Fitting a minibinder to the linker domain of ApcE

This site on the PBS-linker domain of the phycobiliprotein ApcE, from Nostoc sp., posed a problem of mixed chemistry. The target's hydrophobic F91, I92 and F119 lay among exposed backbone groups and the charges of R95, E98 and R112. A binder had to cover greasy surface without stranding polar groups.

Target sequence: DQQGLQLPQIYFSAAERRPKFVMKTGLSATEKNEVIKAAYRQIFERDITRAYSLSISDLESKVKNGDISMKEFVRRLAKSPLYQKQFYQPFINSRVIELAFRHILGRGPSSREEVQKYFSIISNGGLPALVDALVDSAEYSDYFGEETVPYLRGLGQEAQECRNWGPQQDLFNYSAPFRKV

Starting minibinder, 92 residues: PSAKEIREAFEKAVAEAKTPIELAKVVNSYYFLYVFNGIFSPEDPDGKKAMKLMLKNARELIDFYEKLGDERYRYELEELKVVRKVLEKLLS

The binder met the site with helices 2 and 4 and adjoining loops. Each variant was made from the running best and compared with it. All structures and effects on binding came from computational prediction, and none was measured.

The first variant combined S29->N, N37->P and Y75->F. S29 had hydrogen-bonded to target N93, and N37 had grazed target R112 and Q116. Y75 had lain against target I92, R95 and W165 while hydrogen-bonding to E98 and the S94 backbone. The thing to know about this trio is that it strengthened the predicted interaction, becoming the running best. In a shifted pose, N29 kept its bond, P37 stayed peripheral, and F75 covered target I92, S94 and R95. The tyrosine's hydrogen bonds seemed dispensable, though no single replacement could be credited.

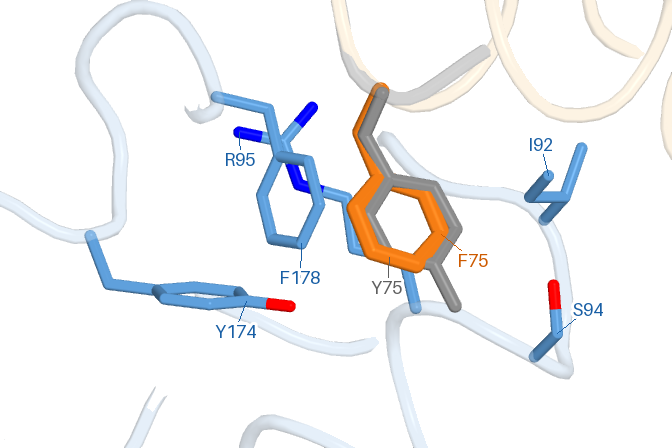
Y75->F near target I92, S94 and R95, with the old binder overlaid on the new pose, the old side chain gray, the new orange and target residues blue. The close-ups each come from a single predicted structure, whose polar contacts are dashed; a bond that most other predictions lack is treated as absent in the text.

E79->F replaced a helix 4 glutamate that touched target I92 and formed a salt bridge with R112. Following this replacement, predicted binding was reduced. F79 reached target I92 and F172, which perhaps did not repay the lost charge pair.

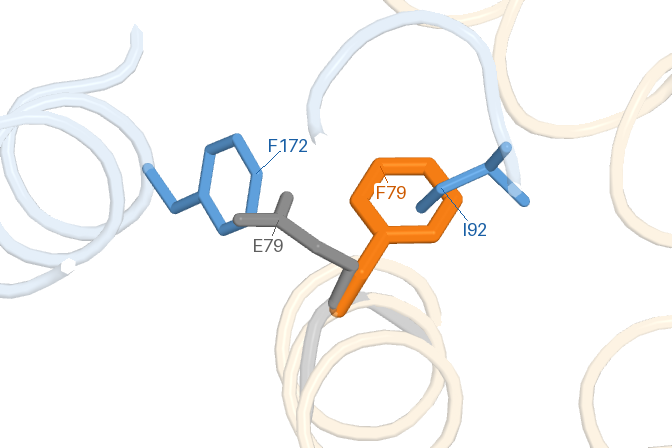
E79->F overlaid near target I92 and F172.

Next came I21->F, F32->M and R72->L. I21 had touched target P90 and F91, F32 had spanned target S94, R112, V115, Q116 and F119, and the R72 backbone had bonded to target R95. In predicted binding, this was neither a gain nor a loss, and it was not kept. F21 and M32 made less contact, while L72 retained the backbone bond and added target F91, possibly compensating.

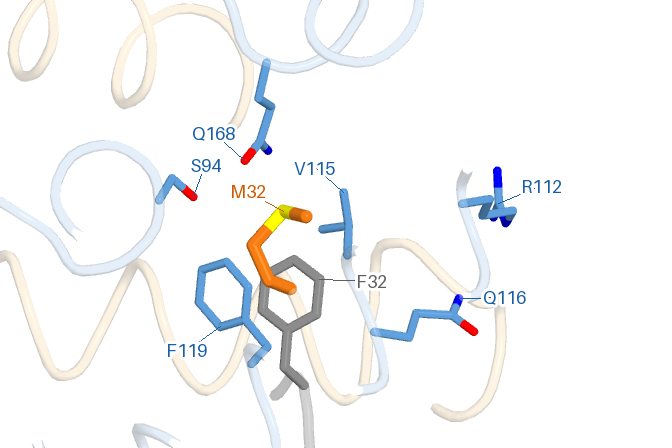
F32->M among target S94, R112, V115, Q116 and F119.

L33->N, E76->F and E79->V altered both helices. L33 had rested on target F119, and both glutamates had touched target I92, with E76 paired to target R95 and E79 to target R112. Predicted affinity fell far below the running best. No reliable pose emerged, but removing two salt bridges and a hydrophobic contact was a plausible cause.

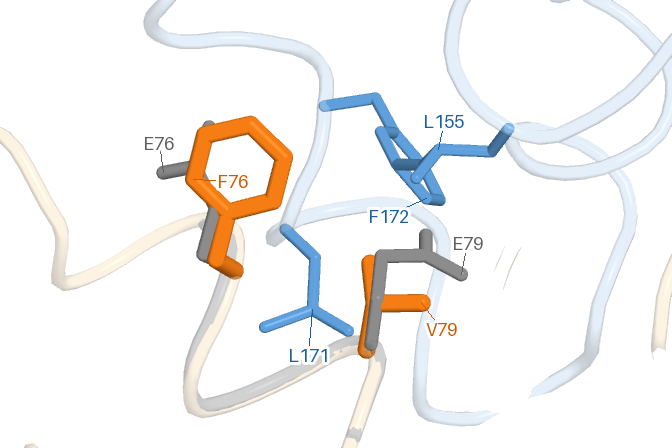
E79->V and E76->F overlaid near target L155, L171 and F172.

K25->L, L33->Q and E78->W followed. K25 had bonded to the target's Q89 backbone and leaned on F91 and I92, L33 had covered target F119, and E78 had lacked a steady partner. The modelled interaction suffered badly. The binder could not be placed with confidence, so lost contacts could not be distinguished from added bulk as the cause.

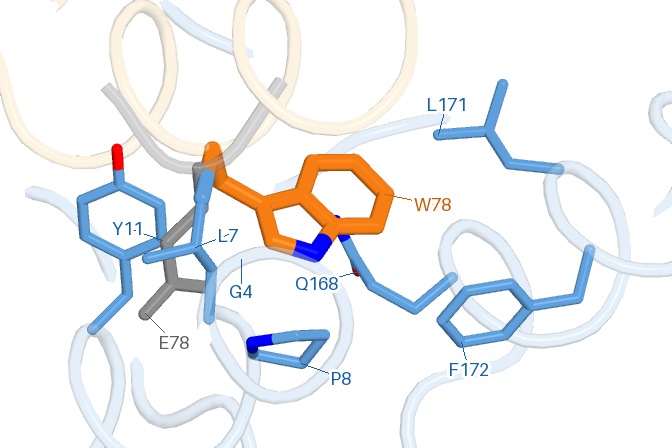
E78->W overlaid near target L7, Y11, L171 and F172.

Another variant joined N28->Q, R74->I and E79->L. N28 had sat between target I92 and F119, hydrogen-bonding to S94 and the backbone of N93 and S94. R74 had no lasting contact, and E79 held target I92 and R112. The main point was a greatly weakened predicted interaction, with no dependable pose. The longer glutamine may have misaligned the hydrogen bonds, compounding the loss of the salt bridge.

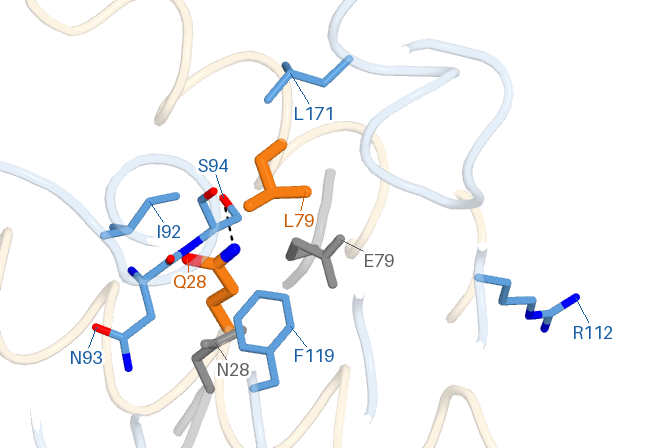
N28->Q and E79->L near target I92, N93, S94 and R112.

F32->M, L80->F and V86->T changed the ring spanning target V115, F119 and their neighbours, plus two helix 4 residues without steady contacts. Following these replacements, predicted binding was slightly enhanced, giving a new running best. The pose moved: M32 touched only target F119, F80 reached target I92, and T86 remained unengaged. The added hydrophobic contact may have helped, but it was not tested alone.

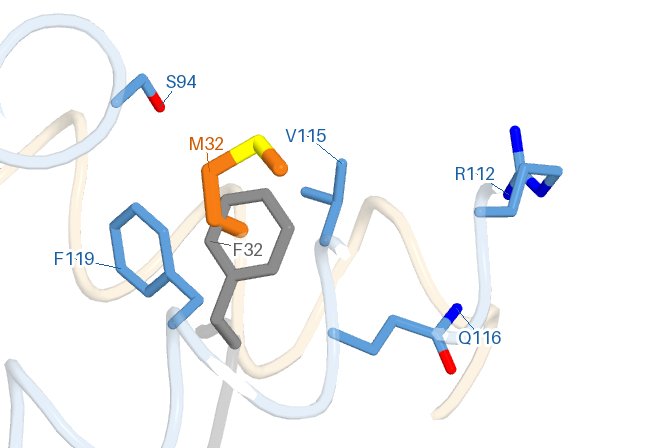
F32->M beside target V115, Q116 and F119.

A24->W, R74->Q and E76->L came together. A24 had brushed target I92, R74 now touched target N164, and E76 had bonded to the target's I92 backbone and R95. In predicted binding, this was a large step backward. The pose was unresolved, but leucine could not supply glutamate's polar bonds, and tryptophan may have crowded the interface.

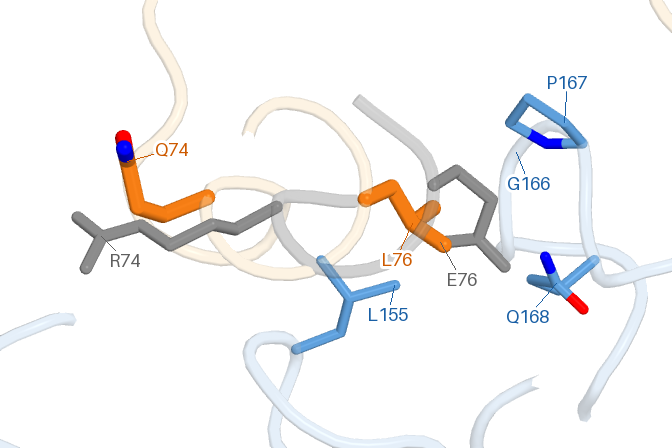
E76->L and R74->Q overlaid near target G166, P167 and Q168.

F75->D replaced a ring then lying against target I92, S94, R95, E98 and W165. Computed affinity decreased relative to the running best. D75 gained a salt bridge with target R95 and touched P167, but sat near the negative E98. Repulsion and lost packing probably outweighed the new charge pair.

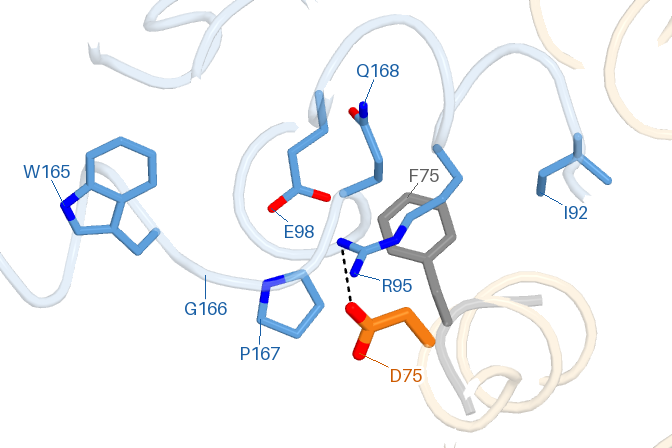
F75->D among target I92, R95, E98 and P167.

M51->L changed a helix 3 residue with no stable target contact. The predicted interaction was essentially unaffected, and M51 stayed. L51 also had no partner, which likely explained the indifference.

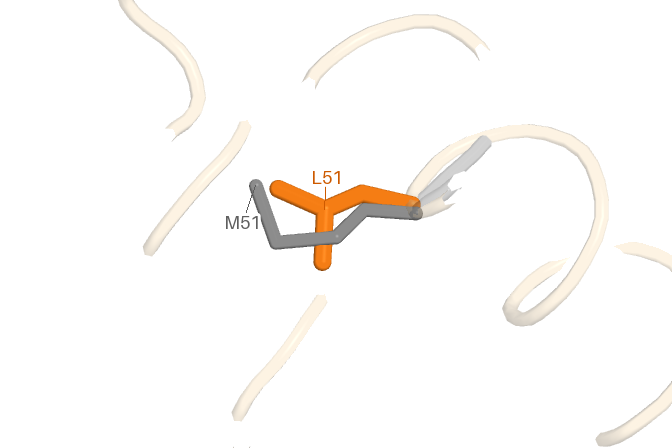
M51->L overlaid, with no target residue close enough to draw.

A24->V, M32->S and P37->I replaced residues that had, respectively, skimmed target I92, rested on F119 and skimmed Q116. The result to note was a sharply weaker predicted interaction, without a trustworthy pose. Serine may have left target F119 uncovered, although either branched newcomer could also have disturbed the fit.

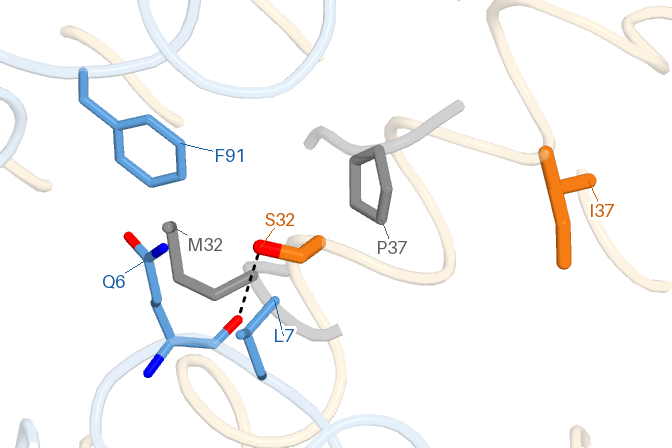
M32->S and P37->I overlaid near target Q6, L7 and F91.

M32->F restored the ring where methionine touched only target F119. Following this reversal, predicted binding was about the same, so M32 remained. F32 regained target S94, R112, V115 and Q116, showing that broader contact need not help. By inference, the earlier slight gain owed more to F80 or T86 than to methionine.

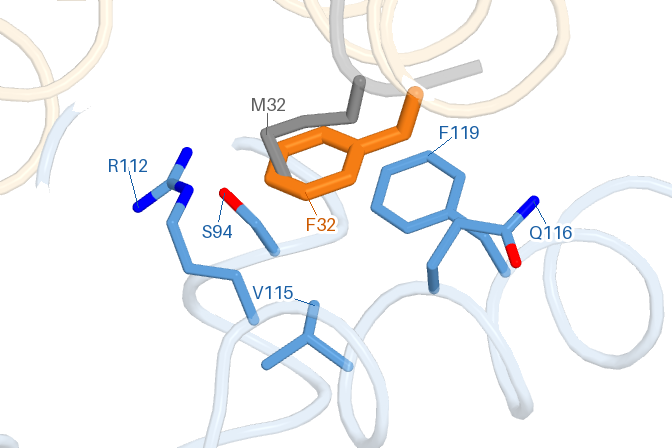
M32->F among target S94, R112, V115, Q116 and F119.

P37->G and M51->L, at positions with little or no contact, accompanied E79->I. By now E79 touched target I92 and bonded to the Q168 backbone, without its former salt bridge. Modelled binding was neither better nor worse, and the variant was set aside. I79 still met target I92 in a shifted pose, suggesting that the charge had become optional.

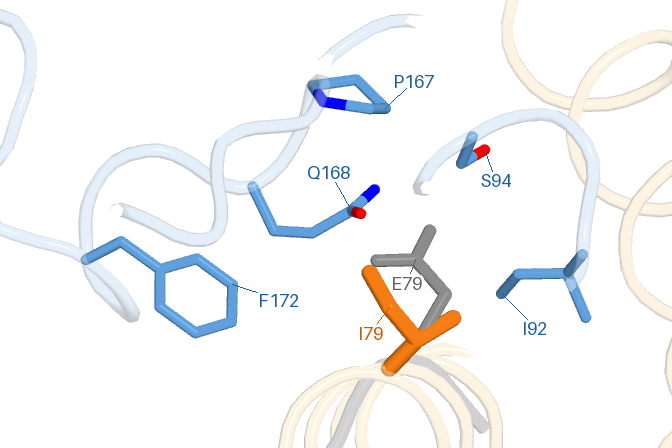
E79->I near target I92, S94 and Q168.

L33->K, F36->L and E79->M were then combined. L33 had touched target F119 and S123, F36 target R112 and Q116, and E79 target I92 and Q168. Expected affinity roughly matched the running best, which stood. K33 still lay on target F119, presumably through its hydrocarbon stem. L36 lost a backbone bond to target R112, but both it and M79 reached target F172, perhaps offsetting that.

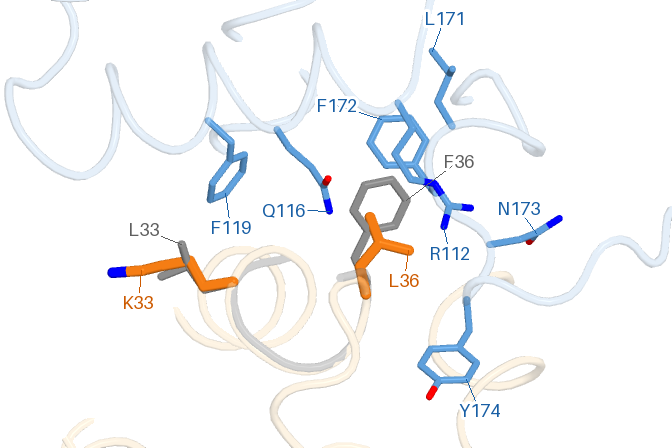
F36->L and L33->K overlaid near target R112, F119 and F172.

E79->W alone replaced the glutamate contacting target I92 and Q168. The predicted interaction benefited slightly, and this became the running best. The pose adjusted, with W79 against target I92 and S94. A broad ring plausibly suited this surface. Unlike the earlier phenylalanine here, it displaced no salt bridge, which might explain their different outcomes.

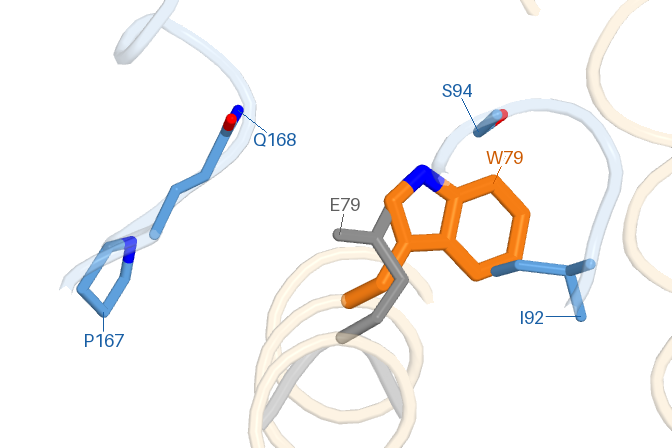
E79->W near target I92, S94, P167 and Q168.

N28->D, F36->M and E60->K followed. N28 had bonded to target N93 and S94, F36 had covered target R112, V115, Q116 and W165, and E60 had no regular partner. In short, the set left the predicted interaction about where it was and was not adopted. D28, close to asparagine in shape, preserved the hydrogen bonds, and M36 kept the backbone bond to target R112, probably enough to hold the fit.

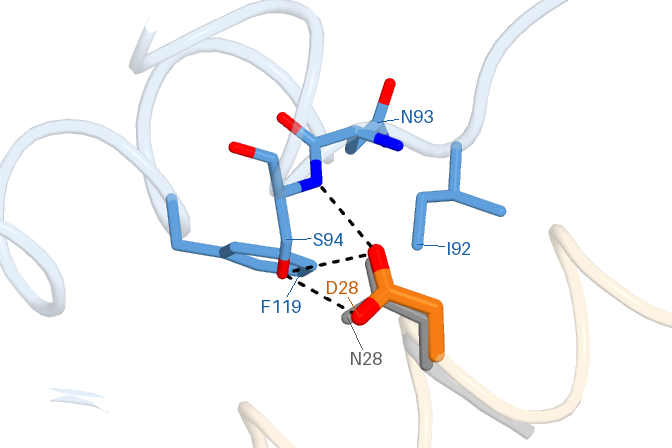
N28->D among target I92, N93, S94 and F119.

M32->L, L33->F and E71->G changed two residues resting on target F119 and an unengaged loop residue. After these replacements, computed binding was greatly reduced. L32 and F33 kept their predecessors' partners, so the contacts explained little. N28 did lose target F119 and F80 lost target I92, and altered side-chain shape or a looser loop might have contributed.

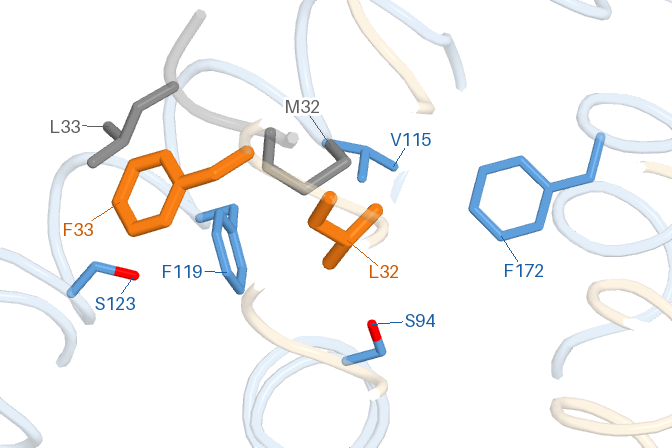
M32->L and L33->F near target V115, F119 and S123.

K25->W, E76->A and W79->Y were made together. K25 had bonded to the target's Q89 backbone, E76 to target I92 and R95, and W79 had covered target I92 and S94. For predicted binding, this was a long step back, leaving no credible pose. Losing the polar bonds of E76 was one likely cause, though it was not isolated.

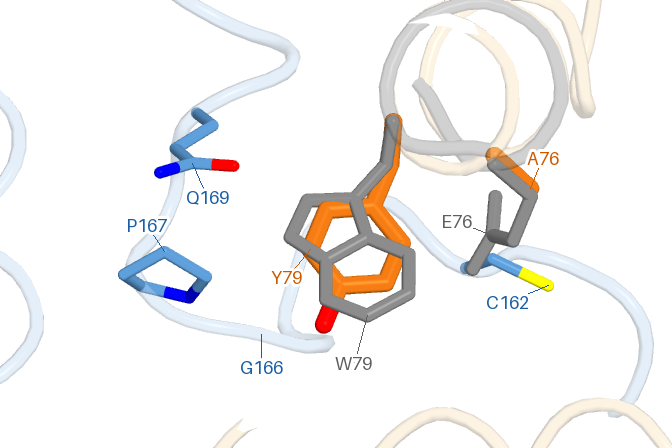
W79->Y and E76->A overlaid near target C162, G166, P167 and Q169.

The best design overall carried S29->N, F32->M, N37->P, Y75->F, E79->W, L80->F and V86->T. It had a confidently modelled interface and was predicted to bind far better than the start.

Final sequence: PSAKEIREAFEKAVAEAKTPIELAKVVNNYYMLYVFPGIFSPEDPDGKKAMKLMLKNARELIDFYEKLGDERYRFELEWFKVVRKTLEKLLS

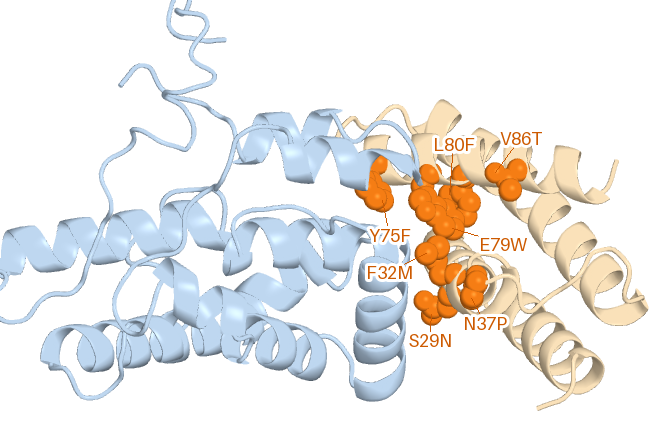
The final complex, with the target pale blue, the binder pale orange and side chains differing from the start as orange spheres.

The predictions favored polar anchors surrounded by hydrophobic cover. On binder helix 2, that meant asparagine or aspartate at 28 for target N93 and S94, with K25 and N29 bonding nearby. Methionine or phenylalanine at 32 and leucine at 33 covered target F119, while loop position 36 accepted several sizeable nonpolar side chains against target R112. On helix 4, the favored arrangement paired E76 with target R95 and the I92 backbone, and gathered aromatic rings at binder positions 75, 79 and 80 around target I92.

The predictions disfavored aspartate at binder position 75, beside target E98, and trading an existing salt bridge at 79 for phenylalanine. Every variant that replaced K25 or E76, lengthened N28, or put a neutral polar side chain at 32 or 33 fared far worse. Each carried other replacements too, so those remain cautions rather than isolated effects.